Fitting a minibinder to a HigA antidote protein

The site on this target, a HigA-family addiction module antidote protein from Enterobacterales, poses a problem of mixed chemistry. Its helices and loops carry both nonpolar side chains, which favor burial, and acidic ones, which are costly to take out of water without a polar partner. A 91-residue minibinder has to accommodate both.

Target sequence: MDTIKREPTTVGEMLTEEFLKPLDMSQEFFGQKLGMSRKVINQICTDKRRLTFDEAVNMAILLNTDPDFWINVQAAHDRWQARQEINKRIDNGVQPLFKAAHI

Starting binder: QNFYIAAQKQGLIPGFEELSADEQADQIKALRKVVDEQKAKYPNVTKEQVKSLATELVAKAKKLEANGEEPASLEDVKKYIREFFARKSKQ

Co-folded model of the target and the binder:
């Protein structure tokens, strides 16, 4: 029996809505502190770019979160998205290379 | 003053620090959803008036603790947010 889970919060949503906006912090200023262009920060905020390991660690330092918070937020959404994508691709005809063993 | 810092560092949501990151994010998103709904319901409440929200919620949580009362649940915090906006809409 399949369990349907809600879509987890994205990295971009968490960063934008819970850190940048409430702290009155511009994408340009945040990028300056991370050593990244405003364009790259915008791509992260709009979920068009994934965090690298180094970016996630630096964000945890700068925003004073638990060390693995951003890594885990990204991973939780990735796990949810993978399940959606796998089902879609199977429905569209992608097949596994091998089947479960038969007795 | 965001909901993450209020919950993680300032006691807004008791036990928040023991949750997984995705559970923490979901609770913060749930609080933000209530704020967004209240902003739509009370468009006369200004951005400046909303700036004190997190501070007032933390102060309320600390008052409960100081009085030996039961800590606020997530649903209680949602209720306090609704009361905040109703009060500010009349100022």

Every structure and binding outcome here comes from computer prediction, with nothing measured in the lab. Each trial makes one mutation in the incumbent, the best design so far, and is judged against it. The first incumbent is the starting binder, which has no reliably predicted position on the target.

1. Problem: Can tyrosine in place of Gln8, in binder helix 1, be regarded as beneficial for engaging the target? Solution: No, it is predicted to be detrimental. An aromatic ring replaces a flexible amide, but neither design docks reliably, so contacts cannot explain the loss. Gln8 stays.

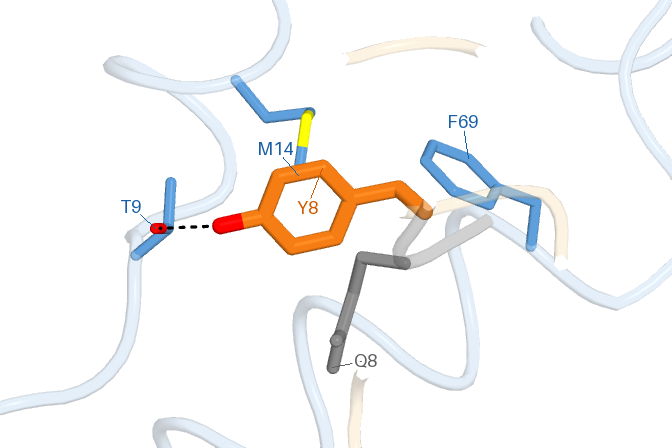
Tyrosine in place of Gln8 near target Thr9, Met14 and Phe69, with the old side chain gray, the new one orange and target residues blue. The close-ups each come from a single predicted structure, whose polar contacts are dashed; a bond that most other predictions lack is treated as absent in the text.

2. Problem: How does lysine in place of Arg32, in binder helix 2, affect recognition of the target? Solution: Predicted recognition suffers. Lysine keeps the positive charge but gives up the broad guanidinium group. With both poses uncertain, the cause remains open, and Arg32 stays.

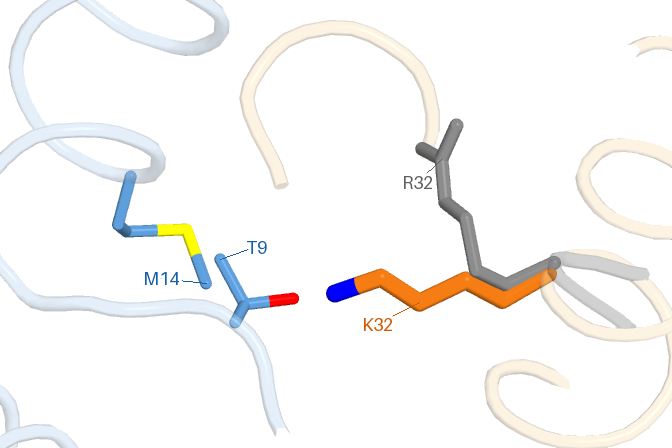
Lysine in place of Arg32, with target Thr9 and Met14.

3. Problem: What effect does tyrosine in place of the binder's Arg32 have on affinity? Solution: Computed affinity decreases. Trading the charge for a ring still yields no dependable pose, and the mutation is dropped.

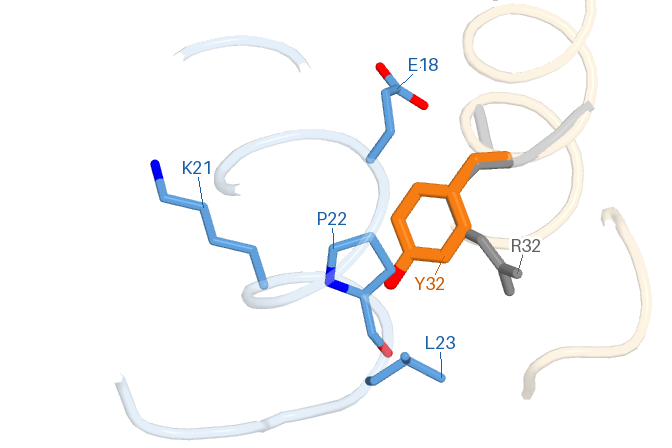
Tyrosine in place of Arg32, with target Glu18, Lys21, Pro22 and Leu23.

4. Problem: Is serine in place of Gln24, in binder helix 2, expected to enhance or reduce affinity? Solution: It is expected to reduce it. Serine has less reach and a weaker preference for helices, but no trustworthy contacts show whether either matters. Gln24 stays.

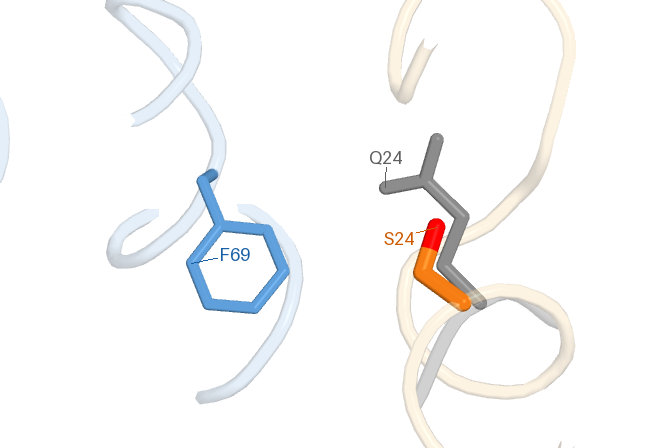
Serine in place of Gln24, with target Phe69.

5. Problem: Does glutamine in place of the binder's Arg32 benefit engagement? Solution: No, the prediction is that it harms it, and docking remains uncertain. Cationic, aromatic and neutral polar replacements have all fallen short, which suggests that something particular to arginine is useful. It is retained.

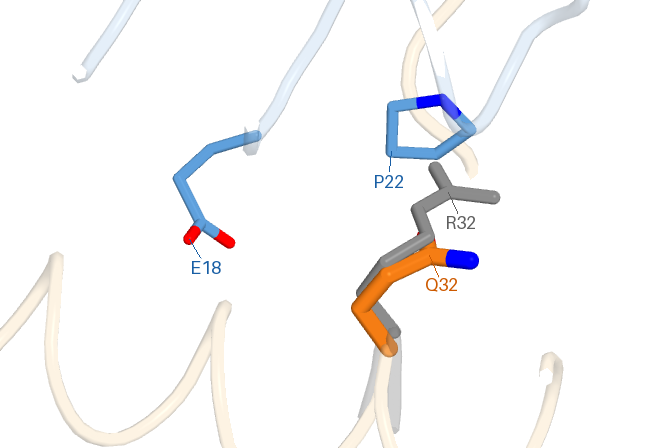
Glutamine in place of Arg32, with target Glu18 and Pro22.

6. Problem: What happens to recognition with arginine in place of the binder's Gln24? Solution: Modelled recognition suffers. A positive charge might seem suited to an acidic site, yet no settled pose emerges to interpret. The starting binder remains the incumbent.

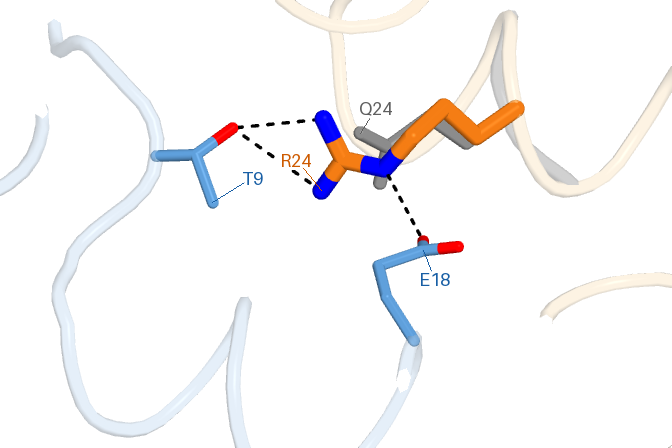
Arginine in place of Gln24, with target Thr9 and Glu18.

7. Problem: How does serine in place of Asp22, in binder helix 2, change affinity? Solution: Predicted affinity increases. The binder now takes up a credible pose, in which Ser22 only grazes target Ala76. So light a touch hardly explains the gain, though shedding a negative charge may ease the approach to an acidic surface. This design becomes the incumbent.

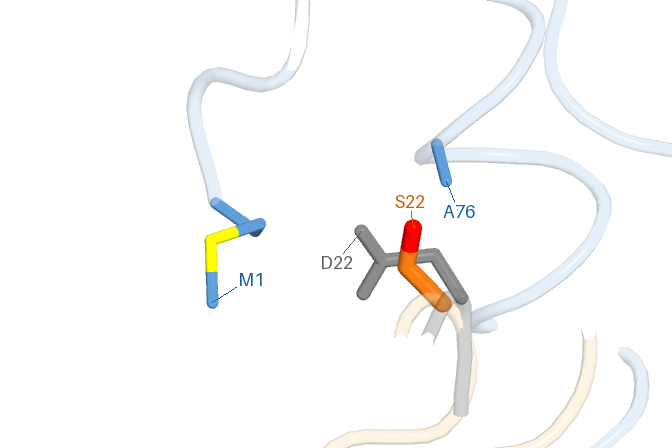
Serine in place of Asp22, with target Met1 and Ala76.

8. Problem: Should tryptophan in place of Tyr4, in binder helix 1, enhance or reduce affinity? Solution: It is expected to reduce it sharply. Tyr4 rests against target Phe19, Thr65 and Phe69 and hydrogen-bonds to the backbone of target Asp66. With tryptophan, reliable docking is lost. The larger ring probably fits poorly, and it lacks tyrosine's hydroxyl. Tyr4 stays.

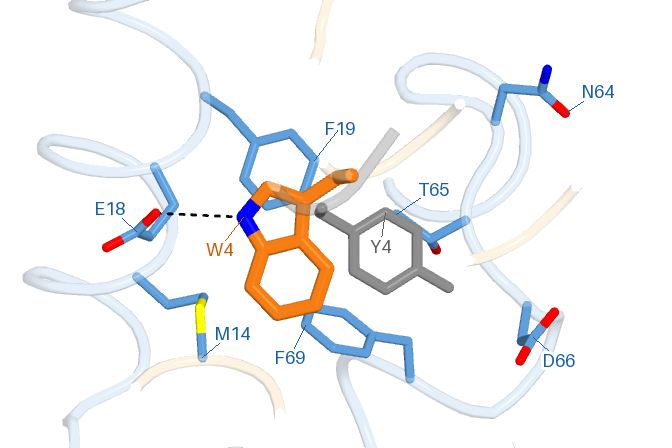
Tryptophan in place of Tyr4, with target residues including Phe19, Thr65, Asp66 and Phe69.

9. Problem: Can methionine in place of the binder's Gln24 be considered beneficial? Solution: No, it is predicted to be strongly detrimental. Gln24 just brushes target Phe69, a plausible partner for methionine, yet the mutant has no dependable pose. That faint contact does not explain why smaller, charged and nonpolar replacements all lose. Gln24 is kept.

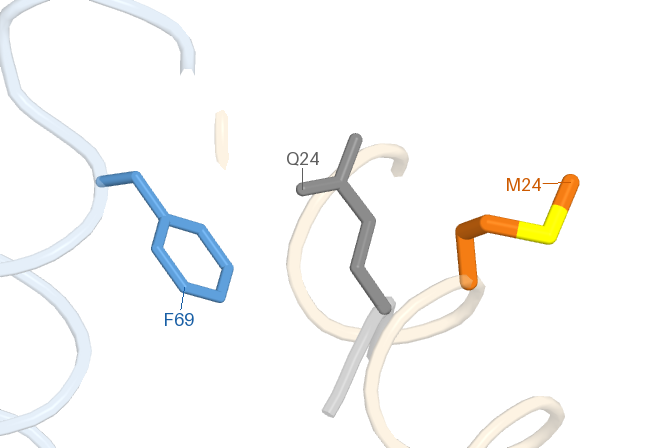
Methionine in place of Gln24, with target Phe69.

10. Problem: How does asparagine in place of Phe3, in binder helix 1, affect recognition? Solution: Predicted recognition suffers badly. Phe3 makes only glancing contact with target Glu18, but with asparagine the pose becomes uncertain. A small polar residue that is poor at forming helices may unsettle this end of the binder. Phe3 stays.

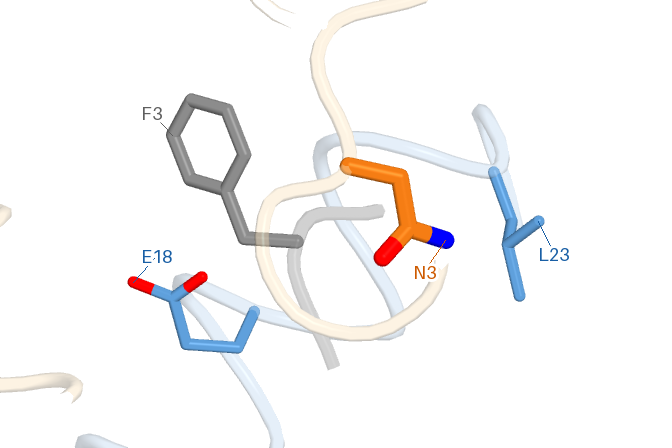
Asparagine in place of Phe3, with target Glu18 and Leu23.

11. Problem: What does leucine in place of Ala25, in binder helix 2, do to affinity? Solution: Computed affinity decreases. Alanine's methyl group lies against target Thr9, whereas the leucine variant cannot be placed with confidence. The space is probably too tight for a larger group, and Ala25 stays.

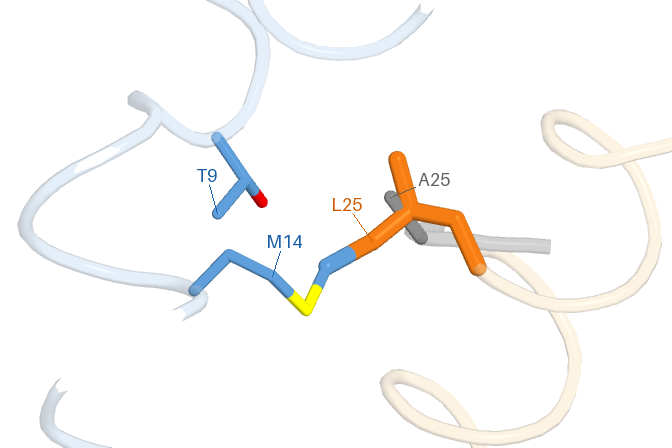
Leucine in place of Ala25, with target Thr9 and Met14.

12. Problem: Is tyrosine in place of Gln10, in a binder loop, expected to enhance or reduce affinity? Solution: It is expected to enhance it greatly. Neither residue touches the target consistently. Elsewhere, however, binder Arg32 now packs against target Glu17, and binder Lys47 forms a salt bridge with target Asp24. The effect appears indirect, perhaps because the ring steadies the binder's fold. This is the new incumbent, carrying Ser22 and Tyr10.

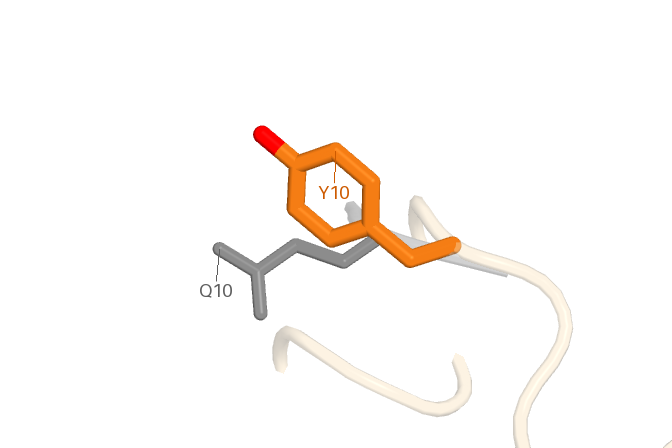
Tyrosine in place of Gln10, with no target residue close enough to be drawn.

13. Problem: Is leucine in place of the binder's Phe3 beneficial for engagement? Solution: No, it is predicted to be inconsequential. Both residues hydrogen-bond to target Glu18 through their own backbone, which needs no ring. Given the loss with asparagine, a sizeable nonpolar side chain seems to be what counts. The incumbent keeps Phe3.

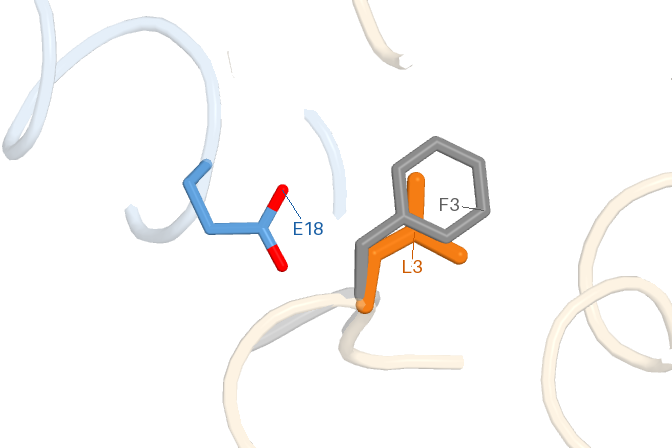
Leucine in place of Phe3, with target Glu18.

14. Problem: How does leucine in place of Ile28, in binder helix 2, affect recognition? Solution: Modelled recognition suffers severely. Both isomers pack against target Met14 and Glu18. With leucine, however, binder Asn2 no longer packs on that glutamate, and the backbones of binder Phe3 and Tyr4 lose their hydrogen bonds to it. Moving the side chain's branch point probably shifts the fit around Glu18. Ile28 stays.

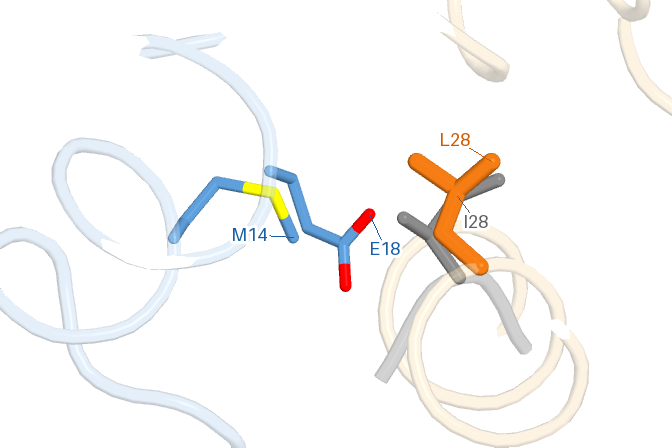
Leucine in place of Ile28, with target Met14 and Glu18.

15. Problem: With Tyr10 now present, what effect does leucine in place of the binder's Ala25 have on affinity? Solution: Predicted affinity decreases steeply. Once more, alanine's contact with target Thr9 gives way to an uncertain pose. A loss in two backgrounds strengthens the inference that room is limited, and Ala25 is retained.

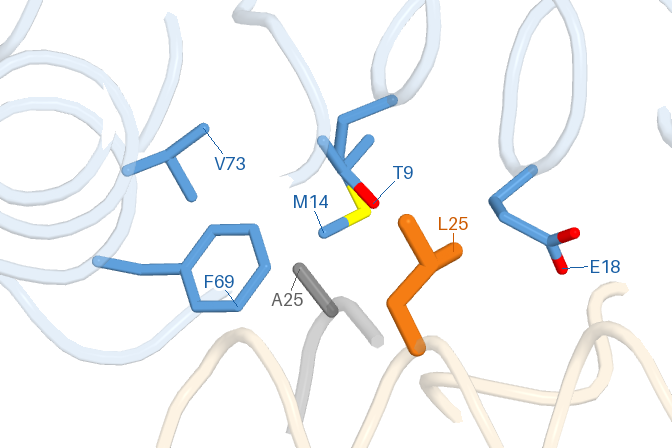
Leucine in place of Ala25, with target residues including Thr9, Met14 and Phe69.

16. Problem: Should leucine in place of Asn2, in the loop before binder helix 1, enhance or reduce affinity? Solution: It is expected to enhance it. Asn2 packs against target Glu18 and hydrogen-bonds to its backbone and side chain. Leu2 instead settles against target Phe19, Pro22 and Leu23. Covering this nonpolar patch apparently outweighs hydrogen bonds that water can also supply. The mutation is kept.

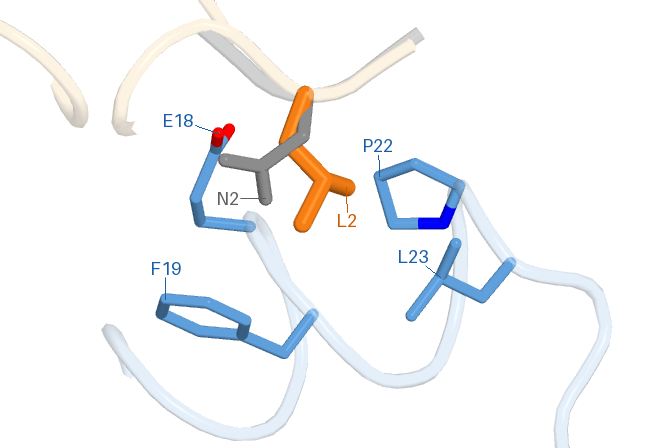
Leucine in place of Asn2, with target Glu18, Phe19, Pro22 and Leu23.

The best design overall carries Leu2, Tyr10 and Ser22. Its interface is confidently modelled, and its predicted binding is far better than that of the starting binder.

Final binder: QLFYIAAQKYGLIPGFEELSASEQADQIKALRKVVDEQKAKYPNVTKEQVKSLATELVAKAKKLEANGEEPASLEDVKKYIREFFARKSKQ

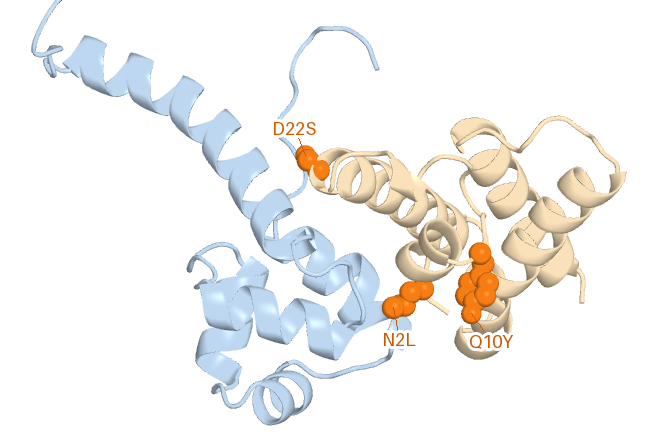
The final complex, with the target pale blue, the binder pale orange and the side chains that differ from the start as orange spheres.

For this target, the predictions favor closely fitted nonpolar groups around a hydrogen-bonded target Glu18. Binder position 2 prefers leucine, covering target Phe19, Pro22 and Leu23. Position 3 accepts phenylalanine or leucine, and its backbone joins that of position 4 in bonding to Glu18. Position 4 favors tyrosine, which packs on target Phe19, Thr65 and Phe69 while bonding to the Asp66 backbone. Helix 2 needs small alanine at 25 against target Thr9, and beta-branched isoleucine at 28 against target Met14 and Glu18.

Polar partners complete the modelled interface. Binder Gln8 hydrogen-bonds to target Asp66, and binder Arg32 forms a salt bridge with target Glu18 while packing on Glu17 and Pro22. Other contacts are untested by mutation: binder Ala21 rests on target Phe69 and Asn72, binder Asp26 hydrogen-bonds to target Thr9, and binder Lys29 and Lys47 pair with target Glu13 and Asp24, respectively. Binder Asp36 lies near the like charge of target Glu17, a possible liability, also untested.

The predictions also favor tyrosine at binder position 10, serine at 22 and glutamine at 24, despite little or no direct contact. They argue against extra bulk at 4 or 25, asparagine at 3, and even the conservative swaps of leucine for Ile28 or lysine for Arg32.